The target is a Staphylococcus transcriptional regulator of the SarA/Rot family: VKKFFRDTKKKFNLNYEEIYILNHILRSESNEISSKEIAKCSEFKPYYLTKALQKLEELELVSKKRSLEDERTVIVIVTDSQKANIHKLISELEEYIKN

The starting binder is a nanobody (VHH) of 124 residues: QVQLQESGGGLVQAGGSLRLSCTTSGFTAAILVDSWFRQAPGEEREFVGAIRIKSGSTDYADSVKGRFTISRDNAKNTFYLQMNSLKTEDTAVYYCAKSFNPDDPDDPDVYANWGQGTQVTVSS

Predicted structure:
Amino acid sequence: VKKFFRDTKKKFNLNYEEIYILNHILRSESNEISSKEIAKCSEFKPYYLTKALQKLEELELVSKKRSLEDERTVIVIVTDSQKANIHKLISELEEYIKN
Amino acid sequence: QVQLQESGGGLVQAGGSLRLSCTTSGFTAAILVDSWFRQAPGEEREFVGAIRIKSGSTDYADSVKGRFTISRDNAKNTFYLQMNSLKTEDTAVYYCAKSFNPDDPDDPDVYANWGQGTQVTVSS
């Protein structure tokens, strides 16, 4: 398992937290997902969640905004185009794993 | 799926020039590096050069530095290898490749997507 994530990081430039978040987004019906929801489901420590979301935004796979109700909470925003890109990226990763 | 197609290979005399193209179709999100490799018969696949998509910084193998140039045309989803001052030692099948990983562009294992290759033959 650890060797698998090391190999995936090399080939796809994604670590466990990043892959988890992308899969969470694909399972969601909403285009907006709070960082609080992701933290609750994943149990990631705040530092690792923040670093993962920052990288996904740098890759342009997601966007972020601050919550109107709680400025400490980030809202992850994905367009339909971004969600399609996430799906394709995860599908390529799954094909790599299968072989 | 990302699909890559090379074109522009052929026969050229030593000292001549040739430009290879790599056209991309399909998924391109999160791709960070465009690269060229080559393989001569009986030899291992050799790194030729790479360009980082965001910064535009380039890396080249010592054997081609100063003679080969990588460039991109974002509007056409195409990147190029301009090969000048060609030598017989440049004879090989040339492959384009794309990577999600900006580190170690000379390591073929970081590339998830490869073209089928185009033959370049340099005659003396």
């Amino acid at each position: 398992v650890k060797k698998f994530f090391r190999d995936t990081k090399k080939k796809f430039n994604l670590n466990y937290e990043e892959i988890y978040i992308l899969n969470h987004i694909l399972r969601s019906e909403s285009n907006e997902i709070s960082s609080k929801e992701i933290a609750k489901c994943s149990e990631f420590k705040p530092y690792y969640l923040t670093k993962a979301l920052q990288k996904l935004e740098e890759l342009e796979l997601v966007s972020k905004k601050r919550s109107l109700e709680d400025e400490r909470t980030v809202i992850v925003i994905v367009t339909d185009s971004q969600k399609a890109n996430i799906h394709k990226l995860i599908s390529e990763l799954e094909e790599y794993i299968k072989n | 799926q990302v699909q890559l197609q090379e074109s522009g290979g052929g026969l050229v005399q030593a000292g001549g020039s040739l430009r290879l193209s790599c056209t991309t179709s399909g998924f391109t999100a999160a791709i960070l590096v465009d690269s060229w490799f080559r393989q001569a018969p009986g030899e291992e696949r050799e790194f030729v050069g790479a360009i980082r998509i965001k910064s535009g910084s380039t890396d080249y193998a010592d054997s081609v530095k100063g003679r080969f140039t990588i460039s991109r045309d974002n509007a056409k989803n195409t990147f190029y290898l301009q090969m000048n001052s060609l030598k017989t030692e440049d004879t090989a099948v040339y492959y384009c490749a794309k990577s999600f990983n900006p580190d170690d562009p000379d390591d073929p294992d970081v590339y998830a997507n490869w073209g089928q290759g185009t033959q370049v033959t340099v005659s003396s």

The site is mostly helical, comprising target residues Lys9 to Phe12, Glu58, Leu59, Asn85, Lys88, Leu89, Glu92 and Tyr96, with Asn13, Glu60 and Leu61 in loops. Numbering runs sequentially along each chain and follows no antibody scheme. All structures and binding outcomes here are computed, not measured. Each candidate is compared with the current lead, which at first is the starting binder.

Problem: Is F100L, in CDR3, predicted to strengthen or weaken binding?

Solution: It is predicted to weaken it greatly, so the lead stands. Binder Phe100 rests against target Phe12 and Leu89 and hydrogen-bonds through its backbone to Asn13. With leucine, no reliable complex emerges. Leucine is also hydrophobic, so this patch probably needs the size and flat face of an aromatic ring.

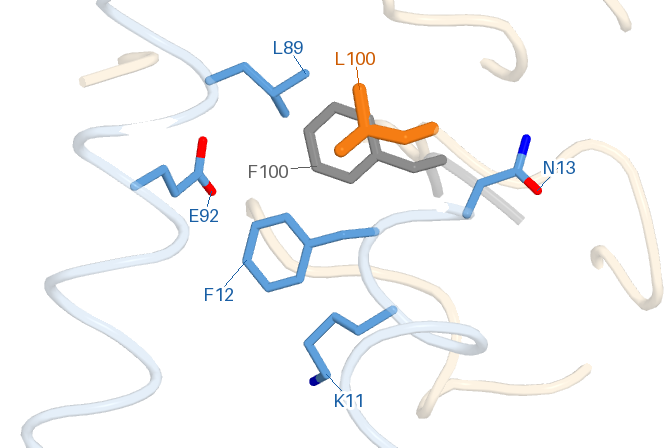
F100L near target Phe12, Asn13 and Leu89, with the old side chain gray, the new one orange and target residues blue. In every panel, a dashed line is a polar contact in that particular model; only those that persist from model to model count as bonds in the text.

Problem: If the current lead acquires Y111K in CDR3, which way would predicted binding move?

Solution: Sharply downward, and the mutation is dropped. Binder Tyr111 makes a backbone hydrogen bond to target Lys11, while the lysine candidate cannot be placed with confidence. A backbone bond alone does not explain this. The ring may support the loop, or a positive charge may be unwelcome near the target's lysines.

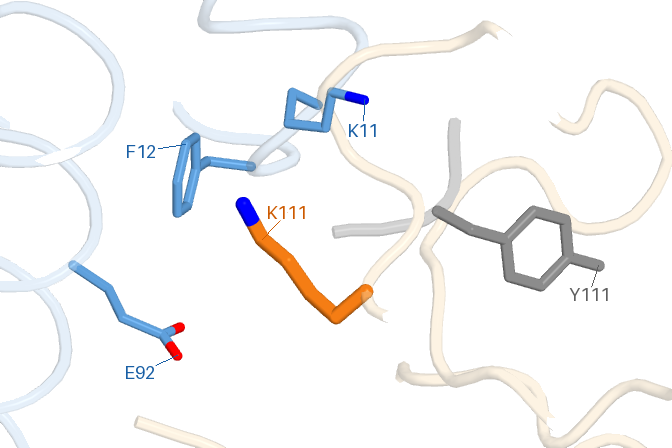
Y111K laid onto the earlier design's pose, beside target Lys11, Phe12 and Glu92.

Problem: Characterise the predicted binding outcome of A112M, in CDR3.

Solution: Improved binding, making this candidate the current lead. Binder Ala112 touches only target Lys11, whereas methionine also reaches Phe12 and Tyr96. Its long, flexible side chain plausibly covers aromatic surface that a methyl group leaves bare. Elsewhere, binder Gln1 and Phe27 gain contact with target Glu92, binder Lys54 forms a salt bridge with target Glu60, and binder Tyr111 loses its backbone bond.

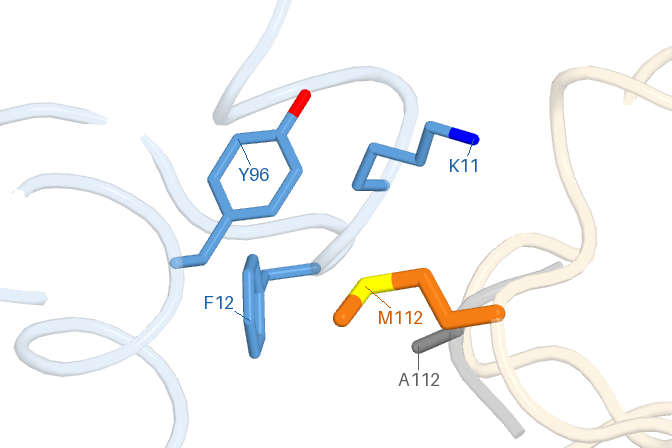
A112M with target Lys11, Phe12 and Tyr96.

Problem: True or false: with K54H in CDR2, the binder is predicted to bind less tightly than the current lead.

Solution: True, and by a wide margin, so lysine stays. Binder Lys54 hydrogen-bonds to the backbone of target Glu58 and pairs with Glu60. Histidine yields no dependable binding arrangement. Being shorter and mostly uncharged, it probably cannot supply the reach or charge that suits this acidic patch.

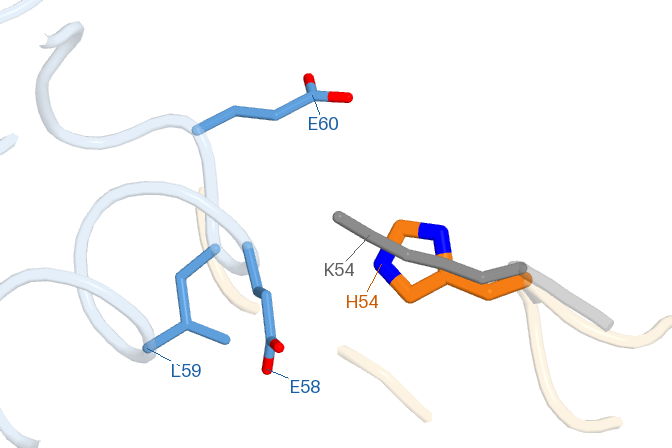
K54H with target Glu58, Leu59 and Glu60.

Problem: Sort K54R into one of three bins: predicted stronger binder, weaker binder, or no change.

Solution: Weaker binder, though the predicted loss is smaller than with histidine, and the lead is unchanged. Arginine keeps the bond to the backbone of target Glu58 and lies against that residue, but the Glu60 salt bridge disappears. Positive charge alone seems insufficient, and the shape of the charged group probably matters too.

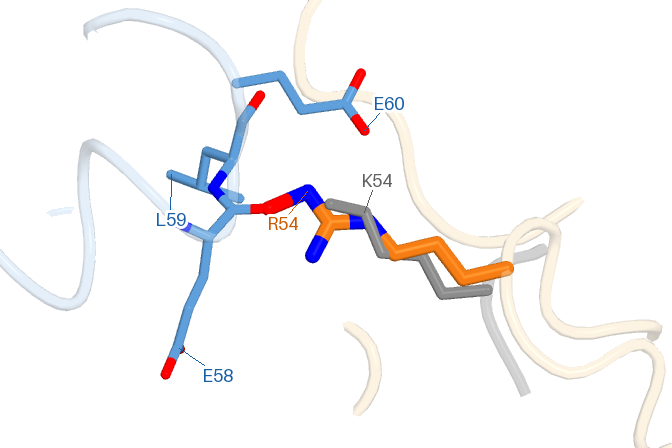
K54R with target Glu58, Leu59 and Glu60.

Problem: If A30Y went into CDR1, would the modelled complex be more or less stable?

Solution: Much less stable, so alanine remains. Binder Ala30 only grazes target Leu59, Leu61 and Leu89, and the tyrosine candidate finds no convincing fit. Light contact need not mean spare room: a large ring may crowd these leucines.

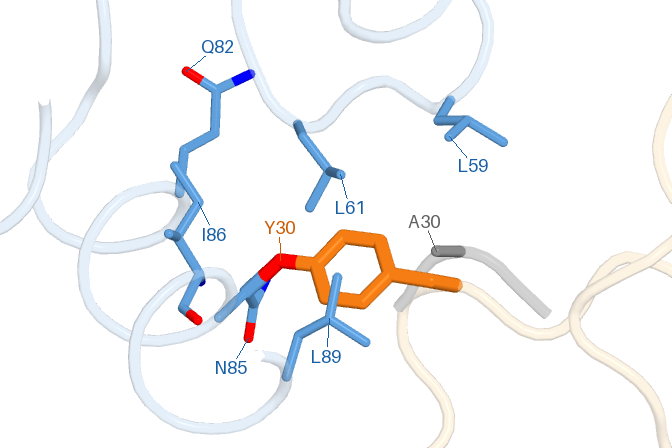
A30Y among target Leu59, Leu61, Asn85 and Leu89.

Problem: Are N101G and P102G, made together in CDR3, predicted to strengthen or weaken binding?

Solution: They are predicted to weaken it severely, and neither is kept. Binder Asn101 hydrogen-bonds to the backbone of target Lys10, and binder Pro102 brushes target Asn13. With both replaced, the binder's placement becomes uncertain. The glycines remove the bonding side chain and probably loosen the loop, but their effects cannot be separated.

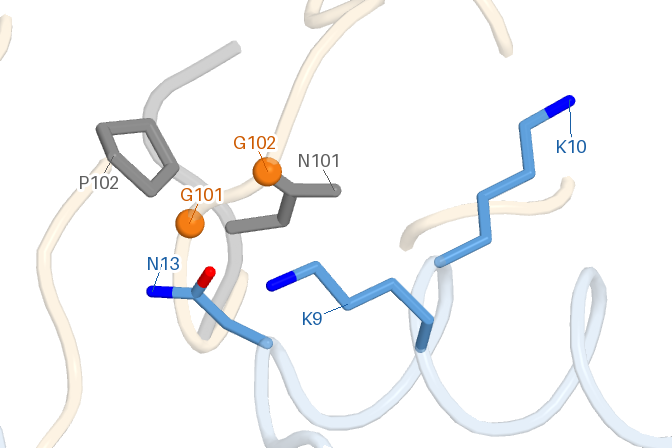
N101G and P102G with target Lys9, Lys10 and Asn13.

Problem: Suppose the current lead acquires A30R in CDR1. Where is binding expected to go?

Solution: Far downward, leaving the lead as it is. Alanine's faint contact with the target leucines gives way to a complex that cannot be modelled reliably. Arginine brings charge to a hydrophobic patch, but since tyrosine also fails, bulk is the likelier shared cause.

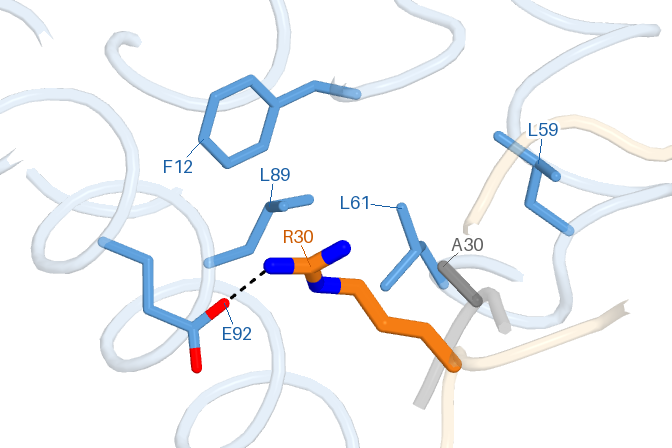
A30R among target Phe12, Leu59, Leu61, Leu89 and Glu92.

Problem: Characterise the computed effect of N101D, in CDR3, on binding.

Solution: Badly impaired binding, so asparagine is retained. No trustworthy complex is obtained with aspartate, despite its similar shape. It lacks the amide hydrogens that binder Asn101 presumably donates to the backbone of target Lys10, which suggests that this bond matters. The added charge may also contribute.

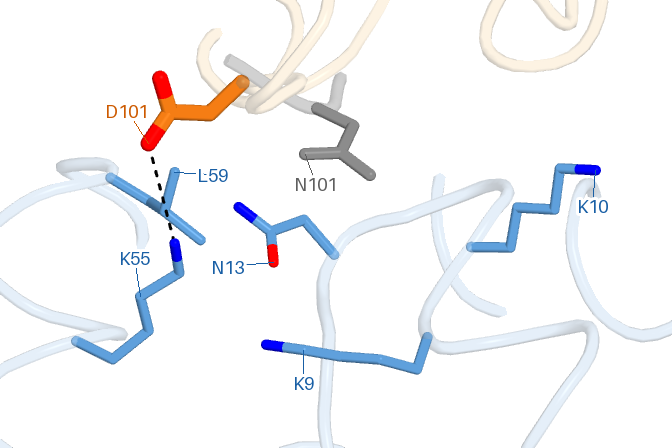
N101D with target Lys9, Lys10, Asn13, Lys55 and Leu59.

Problem: True or false: the F100Y candidate, altered in CDR3, is expected to bind less tightly than the current lead.

Solution: False; it is predicted to bind more tightly and becomes the lead, carrying A112M with it. Binder Tyr100 preserves the contacts with target Phe12, Leu89 and Asn13, adds packing against Lys11 and Glu92, and hydrogen-bonds to Glu92. The hydroxyl appears to add a polar anchor while preserving the ring that leucine lacks. Target Glu92 also gains contact with binder Met112 and loses it with binder Gln1 and Phe27.

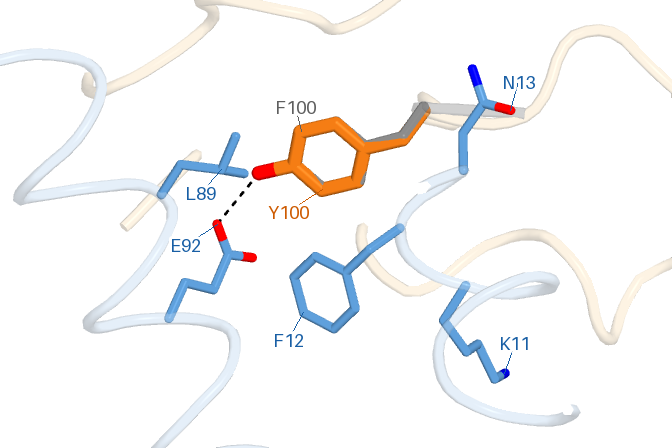
F100Y with target Lys11, Phe12, Asn13, Leu89 and Glu92.

Problem: Which bin does the prediction give A29V, in CDR1: stronger binder, weaker binder, or no change?

Solution: No appreciable change, so the lead stays. Valine sits against target Asn85 just as alanine does, and its extra carbons find no new partner. Binder Met112 loses its contact with target Glu92 at no evident cost.

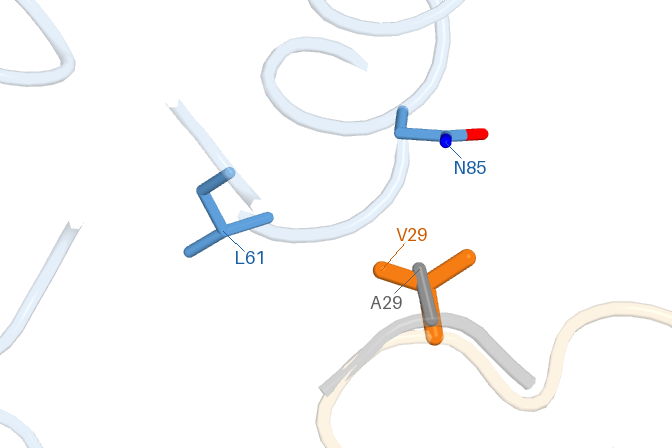
A29V with target Leu61 and Asn85.

Problem: With I31L in CDR1, would the computed complex be more or less stable?

Solution: About equally stable, and the candidate does not replace the lead. Neither isoleucine nor leucine makes lasting contact with the target, which may be why the exchange is tolerated. Binder Met112 again parts from target Glu92.

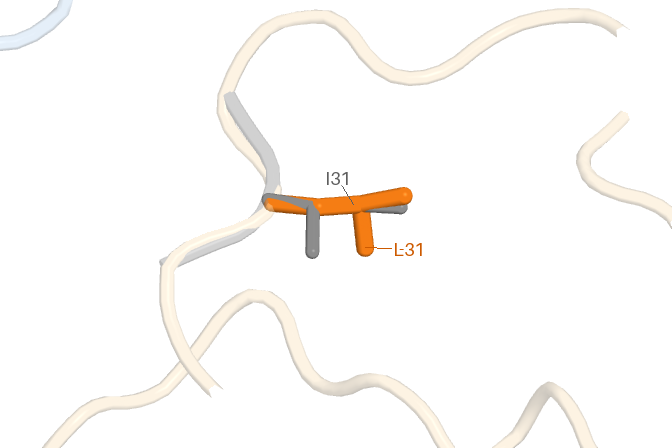
I31L, with no target residue close enough to be drawn.

Problem: Is L32V, in CDR1, predicted to strengthen or weaken binding?

Solution: It is predicted to weaken it greatly, so leucine stays. Binder Leu32 packs against target Leu59, which the shorter valine scarcely reaches. Binder Phe27 also loses target Asn85, Lys88 and Leu89, while binder Thr28 picks up Asn85 and Lys88 and binder Ala30 meets target Leu61. Leucine's length seems to hold CDR1 in position, and the replacement contacts apparently do not compensate.

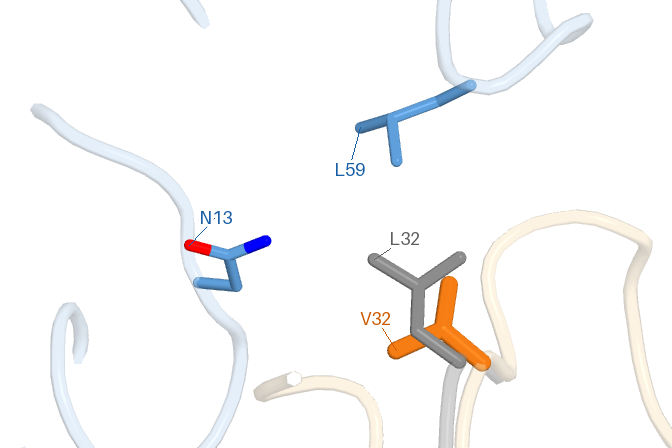
L32V with target Asn13 and Leu59.

Problem: If the current lead takes on N101S and P102I in CDR3, which way would predicted binding move?

Solution: Steeply downward, and both are dropped. Binder Ser101 loses the bond to target Lys10 and only skims Asn13, while binder Ile102 lacks even proline's light contact. Binder Tyr100 lets go of target Lys11, although binder Asn113 gains a hydrogen bond to target Glu92. This fits a need for asparagine at position 101, but losing the rigid proline may share the blame.

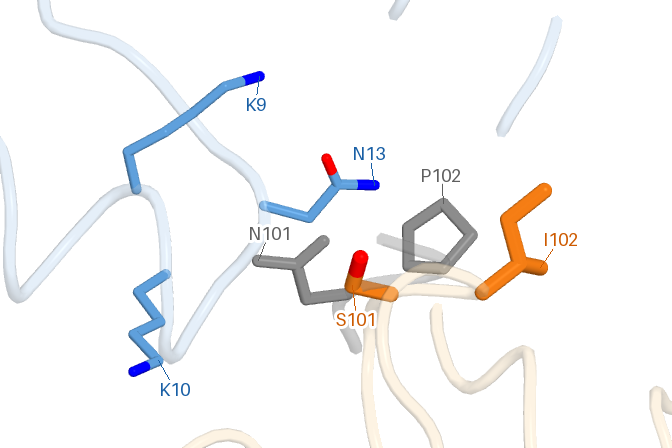
N101S and P102I with target Lys9, Lys10 and Asn13.

Problem: Characterise the predicted binding outcome of A29V and I31L together in CDR1.

Solution: Improved binding, and both mutations join the lead. Binder Val29 still lies against target Asn85, binder Leu31 has no steady partner on the target, and binder Met112 loses target Glu92. These contacts do not explain the gain. Each mutation is roughly neutral alone, so the benefit belongs to the pair, perhaps through the shape of the loop.

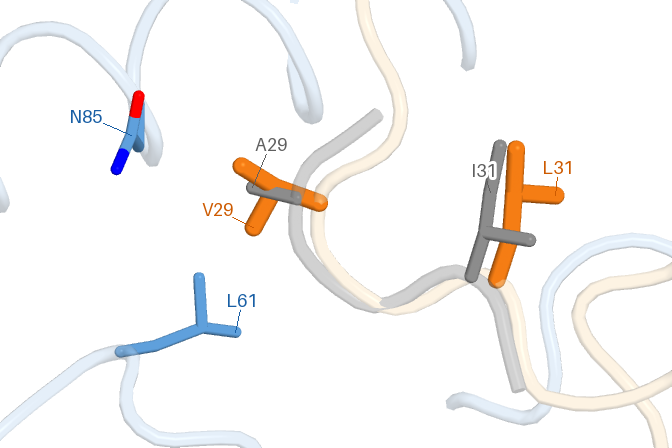
A29V and I31L with target Leu61 and Asn85.

Problem: True or false: a candidate with V29L in CDR1 and D109E in CDR3 is predicted to bind less tightly than the current lead.

Solution: True, far less tightly, so neither is adopted. Binder Leu29 reaches target Leu61 as well as Asn85. Binder Glu109 keeps the backbone bond to target Lys11 but trades aspartate's salt bridge with Lys10 for one with Lys11. Both side chains grow, and either crowding or the switched charge partner could be responsible. An added contact is no guarantee of a better design.

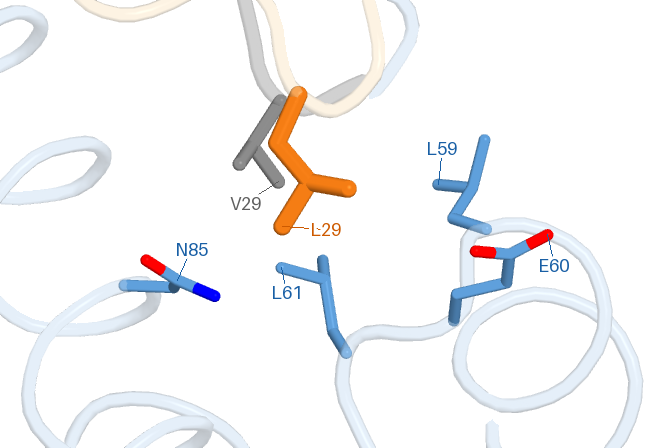
V29L with target Leu59, Glu60, Leu61 and Asn85.

The best design overall carries A29V, I31L, F100Y and A112M. It has a confidently modelled interface and is predicted to bind far better than the starting binder.

Its sequence is: QVQLQESGGGLVQAGGSLRLSCTTSGFTVALLVDSWFRQAPGEEREFVGAIRIKSGSTDYADSVKGRFTISRDNAKNTFYLQMNSLKTEDTAVYYCAKSYNPDDPDDPDVYMNWGQGTQVTVSS

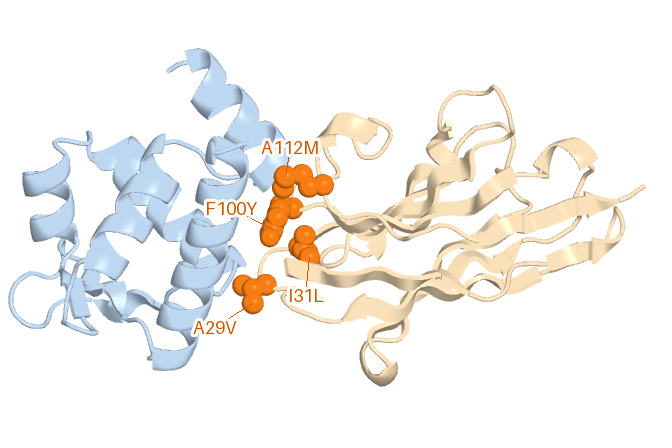
The whole final complex, with the target pale blue, the binder pale orange and side chains that differ from the start as orange spheres.

Against this target, the predictions favor a CDR3 that covers the surface around target Phe12. Binder Tyr100 supplies a ring and a hydrogen bond to target Glu92, and binder Met112 supplies hydrophobic reach toward target Tyr96. Target Lys10 is held by the amide of binder Asn101, by packing from binder Val110 and by salt bridges from binder Asp107 and Asp109, although only position 101 is tested alone. In CDR2, lysine is preferred at position 54, facing target Glu58. In CDR1, the predictions favor a small residue at 30, leucine at 32 and the Val29 and Leu31 pair, with binder Phe27 lying along target Asn85, Lys88 and Leu89.

The predictions argue against bulk at binder position 30, a shorter side chain at 32, histidine or arginine at 54, leucine at 100, lysine at 111, disturbing Asn101 and Pro102, and lengthening 29 and 109 together.